Researcher: The target is arsenate reductase: MEIWHNPRCSKSRAAKKALDDSGAEYTERRYLDAPPTAAELTEVLGKLGAEPWDITRTAEPVAKELGLADLPRDAANRERWIGLLADNPVLIQRPILVDGQTAVVGRDEEALRRIV

The starting binder is a nanobody, numbered sequentially along its chain: EVQVVESGGGLVQPGGSLRLSCAASGFTFSSVNISIAWYRQAPGNQHERVAIIMELGFPIYPDSVKGRFTISRDNAKNTGYLQMNSLKSEDTAVYYCARILIRYATEEINKYWGQGTQVTVSS

Folding the sequences together gives this model.
Amino acid sequence: MEIWHNPRCSKSRAAKKALDDSGAEYTERRYLDAPPTAAELTEVLGKLGAEPWDITRTAEPVAKELGLADLPRDAANRERWIGLLADNPVLIQRPILVDGQTAVVGRDEEALRRIV
Amino acid sequence: EVQVVESGGGLVQPGGSLRLSCAASGFTFSSVNISIAWYRQAPGNQHERVAIIMELGFPIYPDSVKGRFTISRDNAKNTGYLQMNSLKSEDTAVYYCARILIRYATEEINKYWGQGTQVTVSS
Repeated sequence: MEIWHNPRCSKSRAAKKALDDSGAEYTERRYLDAPPTAAELTEVLGKLGAEPWDITRTAEPVAKELGLADLPRDAANRERWIGLLADNPVLIQRPILVDGQTAVVGRDEEALRRIV
Repeated sequence: EVQVVESGGGLVQPGGSLRLSCAASGFTFSSVNISIAWYRQAPGNQHERVAIIMELGFPIYPDSVKGRFTISRDNAKNTGYLQMNSLKSEDTAVYYCARILIRYATEEINKYWGQGTQVTVSS
């Protein structure tokens, strides 16, 4: 199991604590220091069953400053969204937990119960 | 010392074209985590972003200029450009080039822009 962790995020810390309390073996990925590639994001999105805009922090000042409101959320622009996340990993919603073919955005207890 | 200097503004008739330049010094536009953006401000209005391009990304435009404006850069000259076609009176503003640096660990946005160049679209 892998967790894409941001230690400055309370939800990311809570998910890590849940893994520690469960005794799960996992790898911590500091994705802001080691950003995912577009290929890695594409694979994780498949496991999430999600589109890239579903895991983009679009309400954040960074997203506003980069003009993401002007990028359409459709199949024609999917790869552009993925490239933006790879180039700007701060926009990636966290934490992401990946276990084999399963992935979740671990921001609530329901999501964590599915994978922890 | 970080600097950007805008040039290429002027007076043009509706339907005309202008090409703005953004000469950078003290940093390179090809550096990671650096975006080039163009903003404009008409009197009494807030700044409006009219184009942005990241190092490896595609350009993004708001609907107000999409299809008329094109952002580009020449890394060899360390210069950004804004090609403005089919200009309208509503495009009259001071245009600013900005360097935008995002620090991922703190999510801080560091934006630096020059003094701007005036674009006036009038009959």

Where do they meet?

Modeller: At a mostly helical site, around target residues 61 to 71 and 80 to 90. The binder covers it with its CDR2 and CDR3 loops and framework residues Y39 and R49. However plausible, all structures and binding effects here are computed, not measured.

Researcher: The start is our working design. Binder N33, in CDR1, grazes target D87. With N to Y at position 33, is binding more or less avid?

Modeller: Far less avid, by prediction. The variant has no reliable pose, so I can only infer that the ring is too bulky here.

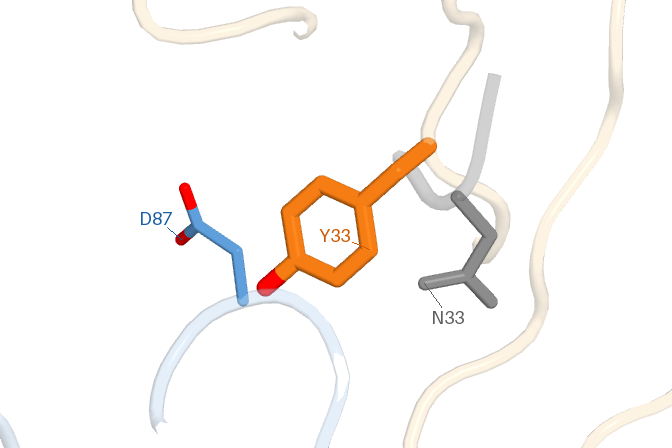
N to Y at position 33 near target D87, overlaid on the earlier pose, with the old side chain gray, the new orange and target residues blue. The close-ups each come from a single predicted structure, whose polar contacts are dashed; only those that persist from model to model count as bonds in the text.

Researcher: Binder E55, in CDR2, makes no consistent target contact. How would you classify E to F at position 55?

Modeller: As affinity-reducing in the model. The binder's placement becomes uncertain, and the contacts don't explain why.

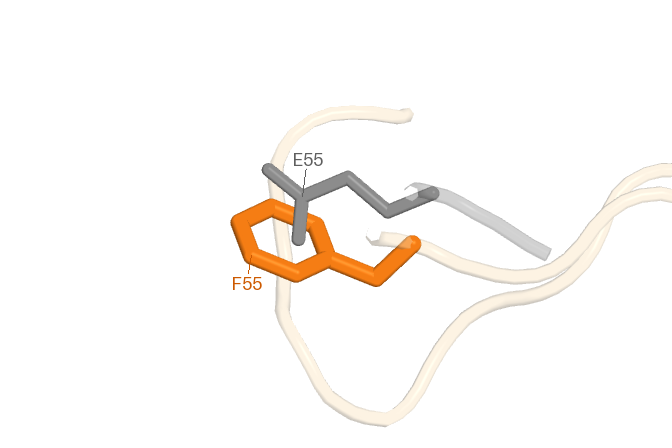
E to F at position 55, with no target residue close enough to draw.

Researcher: Binder I100, in CDR3, rests against target E65. Does I to A at position 100 give a better, worse or equivalent binder?

Modeller: A far worse predicted binder, with no dependable pose. Alanine is probably too short to preserve that packing.

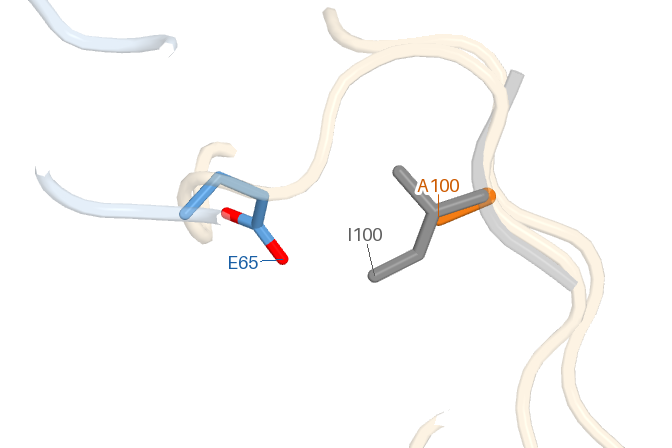
I to A at position 100, overlaid on the earlier pose, with target E65.

Researcher: Binder A105, in CDR3, brushes target R8. Does A to G at position 105 improve binding?

Modeller: No, predicted binding falls sharply, and no clear pose emerges. Losing the methyl group may leave the loop too flexible.

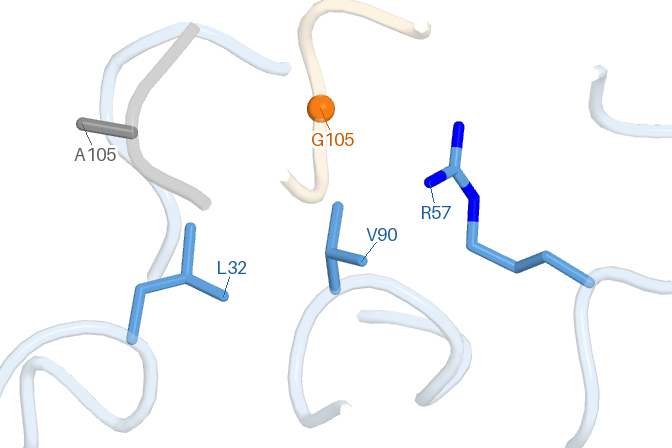
A to G at position 105, overlaid on the earlier pose, with target L32, R57 and V90.

Researcher: Binder I109, in CDR3, lies against target P61, V62 and E65. Does I to P at position 109 leave less affinity?

Modeller: Yes, far less is predicted, and the pose is unresolved. Proline likely sacrifices packing while constraining the backbone.

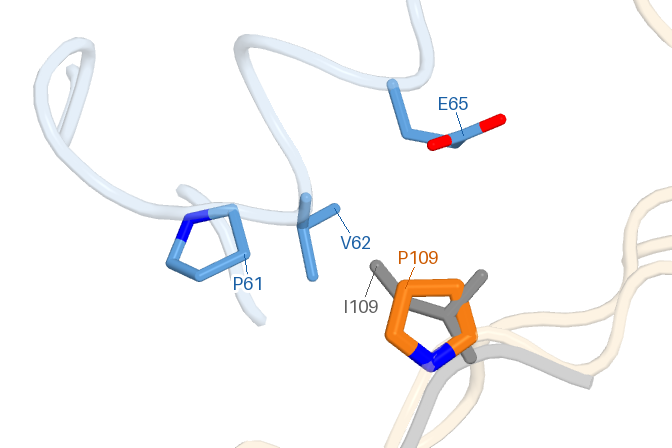
I to P at position 109, overlaid on the earlier pose, with target P61, V62 and E65.

Researcher: Consider I to L at position 109, starting from those same contacts. Does it raise, lower or preserve binding?

Modeller: It lowers predicted binding, again without a trustworthy pose. Leucine is just as large and also hydrophobic, so isoleucine's shape seems to matter.

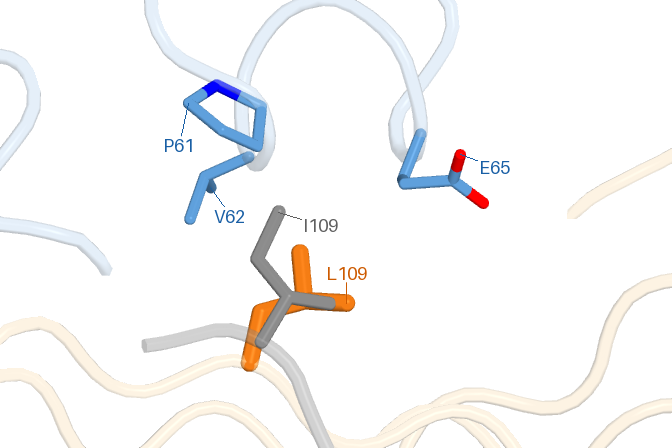
I to L at position 109, with target P61, V62 and E65.

Researcher: Binder F58, in CDR2, leans on target R80. Is binding more or less avid with F to H at position 58?

Modeller: Far less avid in the model, which cannot place the variant confidently. A smaller, more polar ring probably packs poorly along the arginine.

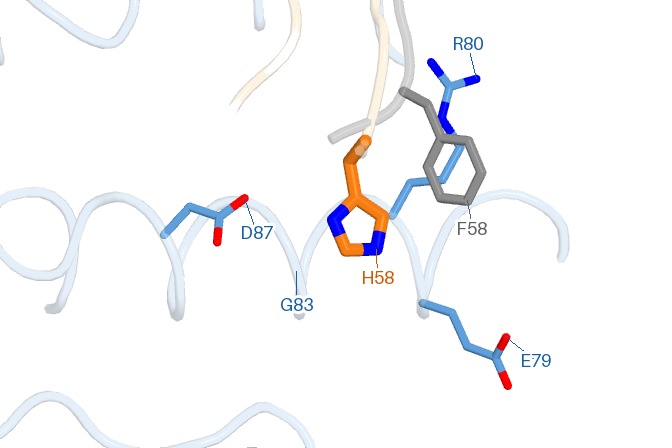
F to H at position 58, with target E79, R80, G83 and D87.

Researcher: Binder E107, in CDR3, sits near target E60 and against V90. How would you classify E to G at position 107?

Modeller: As strongly affinity-enhancing, by prediction, so this becomes the working design. Glycine only skims target V62 and V90. It probably relieves repulsion between the two glutamates, and may also let the loop settle more easily.

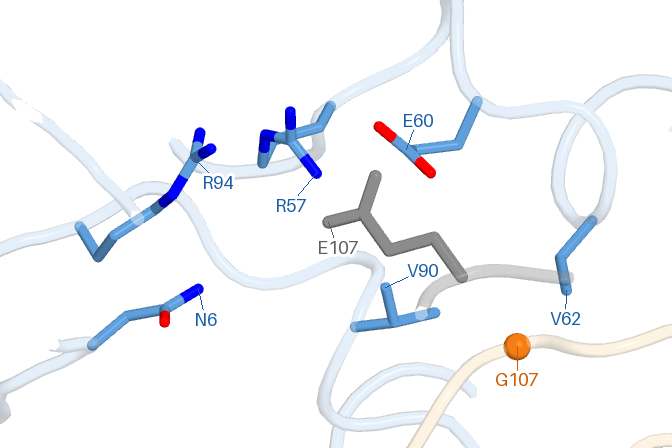
E to G at position 107, with target residues including E60, V62 and V90.

Researcher: Binder S35, in CDR1, just reaches target L66. Is S to P at position 35 better, worse or equivalent?

Modeller: About equivalent in predicted binding, so serine stays. Proline does press against target L66, but that contact brings no evident benefit.

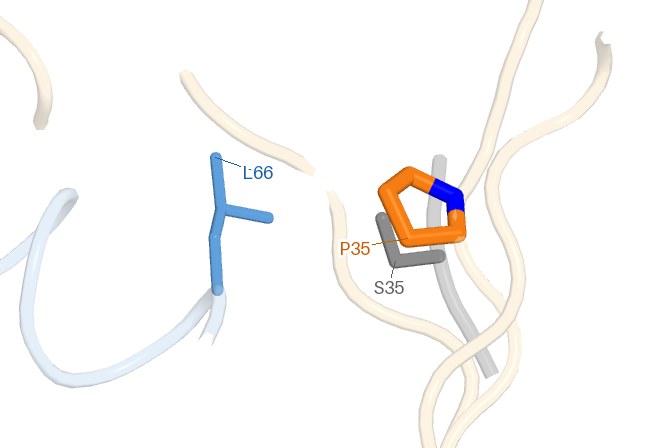
S to P at position 35, with target L66.

Researcher: Binder Y104, in CDR3, now lies against target P35 and P89. Does Y to P at position 104 improve binding?

Modeller: Yes, predicted binding goes up, and the mutation joins G107 in the working design. Of those contacts, proline keeps only target P89, so the gain may come from stiffening the loop in a suitable shape.

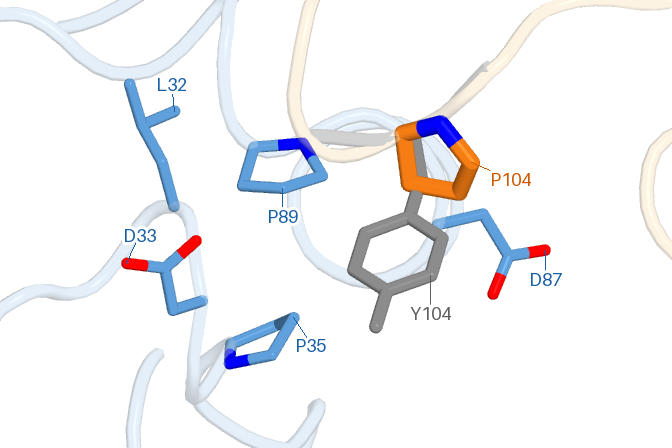
Y to P at position 104, with target residues including L32, P35 and P89.

Researcher: Binder I100 still rests on target E65. Does I to K at position 100 leave less affinity?

Modeller: Yes, far less in the model, with no convincing pose despite the opposite charges. Taken with the alanine round, this suggests a need for branched, hydrophobic bulk.

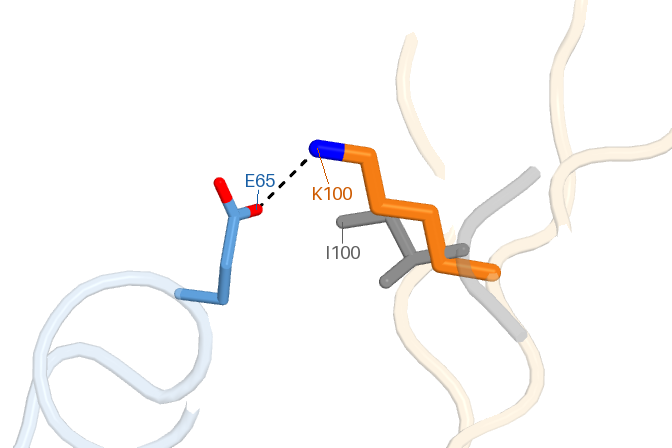
I to K at position 100, with target E65.

Researcher: Binder K111, in CDR3, lies along target E65 and forms a salt bridge with it. Does K to N at position 111 raise, lower or preserve binding?

Modeller: It lowers predicted binding. Asparagine hydrogen-bonds to target E65, and binder R49 gains a salt bridge with target D70, but these apparently cannot replace lysine's charge and reach.

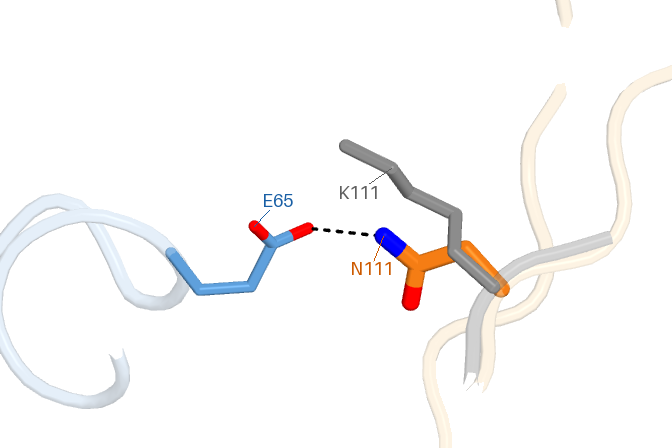
K to N at position 111, with target E65.

Researcher: Binder A105 now lightly contacts target L32, D33 and V90. Is binding more or less avid with A to Y at position 105?

Modeller: Less avid, by prediction. Tyrosine settles against target L32 and P35, but binder L56 loses its packing against target G83, as does binder P104 against target P89. The ring may nudge the binder out of place.

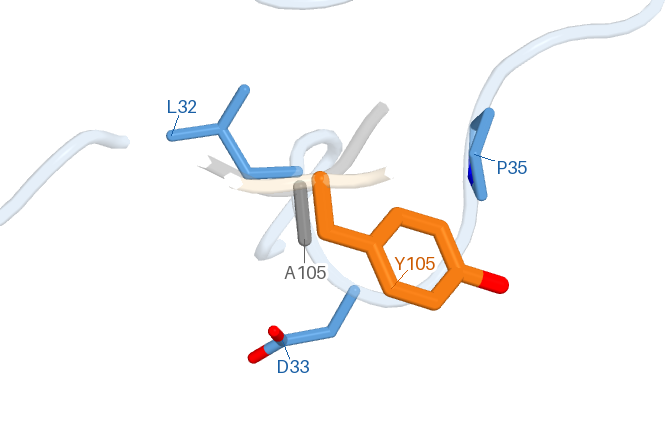
A to Y at position 105, with target L32, D33 and P35.

Researcher: Binder G107 skims target V62 and V90. How would you classify G to M at position 107?

Modeller: As strongly affinity-reducing in the model, although methionine packs against target V90 and binder R49 gains a salt bridge with target D70. Methionine is uncharged, so glycine's advantage probably involves small size or backbone freedom as well as the absent charge.

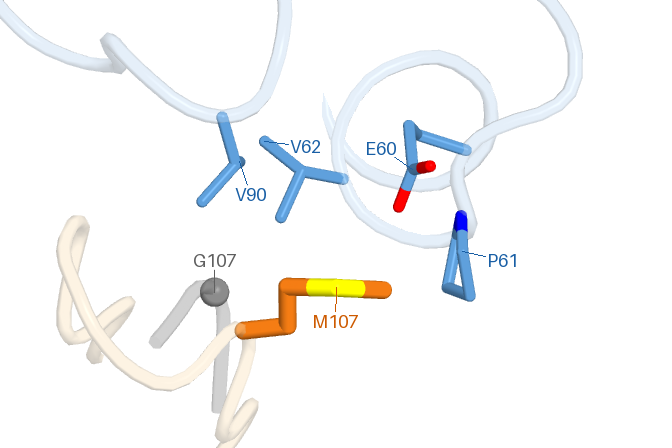
G to M at position 107, with target E60, P61, V62 and V90.

Researcher: Binder F58 now nestles against target L71, R80 and L84. Is F to L at position 58 better, worse or equivalent?

Modeller: A worse predicted binder. Leucine keeps only target R80, and binder L56 loses its packing against target G83. Like histidine, leucine seems a poor substitute for a broad, nonpolar ring.

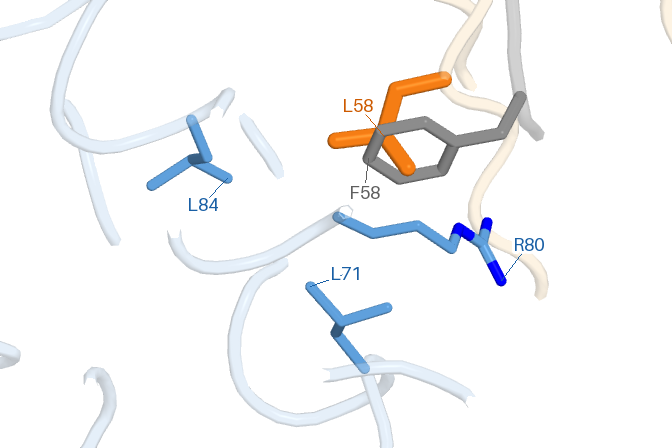
F to L at position 58, with target L71, R80 and L84.

Researcher: Binder F29, in CDR1, has no lasting target contact. Does F to D at position 29 leave less affinity?

Modeller: No, it is predicted to hold more, and the working design takes it on. Aspartate makes no steady contact either, and binder P104 loses its packing against target P89, so the contacts don't explain the gain.

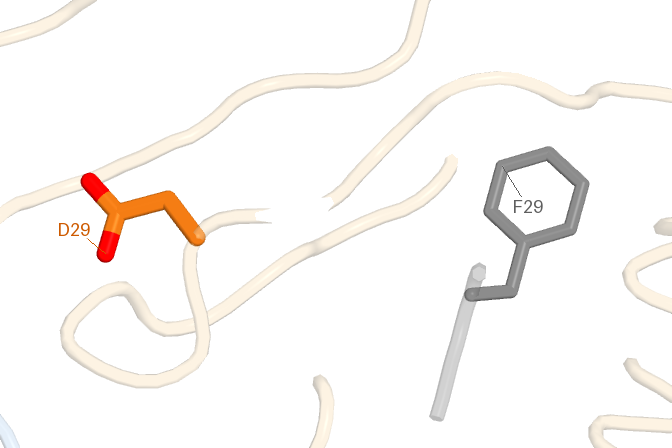
F to D at position 29, with the old binder overlaid on the new pose and no target residue close enough to draw.

Researcher: Which design ranks best overall?

Modeller: The one combining E to G at position 107, Y to P at position 104 and F to D at position 29: EVQVVESGGGLVQPGGSLRLSCAASGFTDSSVNISIAWYRQAPGNQHERVAIIMELGFPIYPDSVKGRFTISRDNAKNTGYLQMNSLKSEDTAVYYCARILIRPATGEINKYWGQGTQVTVSS

It is predicted to bind far better than the start, with a confidently modelled interface.

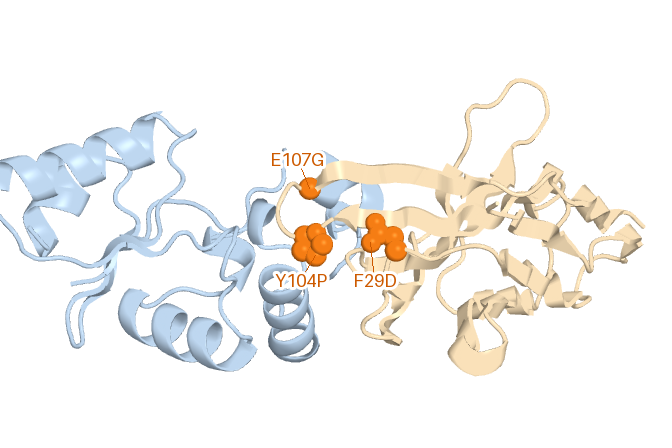
The whole final complex, target pale blue and binder pale orange, with side chains that differ from the start as orange spheres.

Researcher: What does this target want from a binder?

Modeller: The predictions favor hydrophobic packing supported by polar anchors. Binder I52, M54 and I102 cover target L66, while binder L56, F58 and I60 extend across the surface around target L71 and L84. Phenylalanine suits position 58 better than histidine or leucine.

Target E65 is a hub, taking a hydrogen bond from binder Y39, a salt bridge from K111, and packing from I100 and I109, where isoleucine beats each replacement tried. Binder R49 pairs with target D70 and hydrogen-bonds to the backbone of target K64, while binder N33 hydrogen-bonds to the backbone of target D87.

Elsewhere in the binder, the predictions favor proline at 104, alanine at 105, glycine at 107, and acidic residues over phenylalanine at 29 and 55. They disfavor tyrosine at 33 or 105, glutamate or methionine at 107, and giving up lysine at 111, even where the alternative offers new contacts.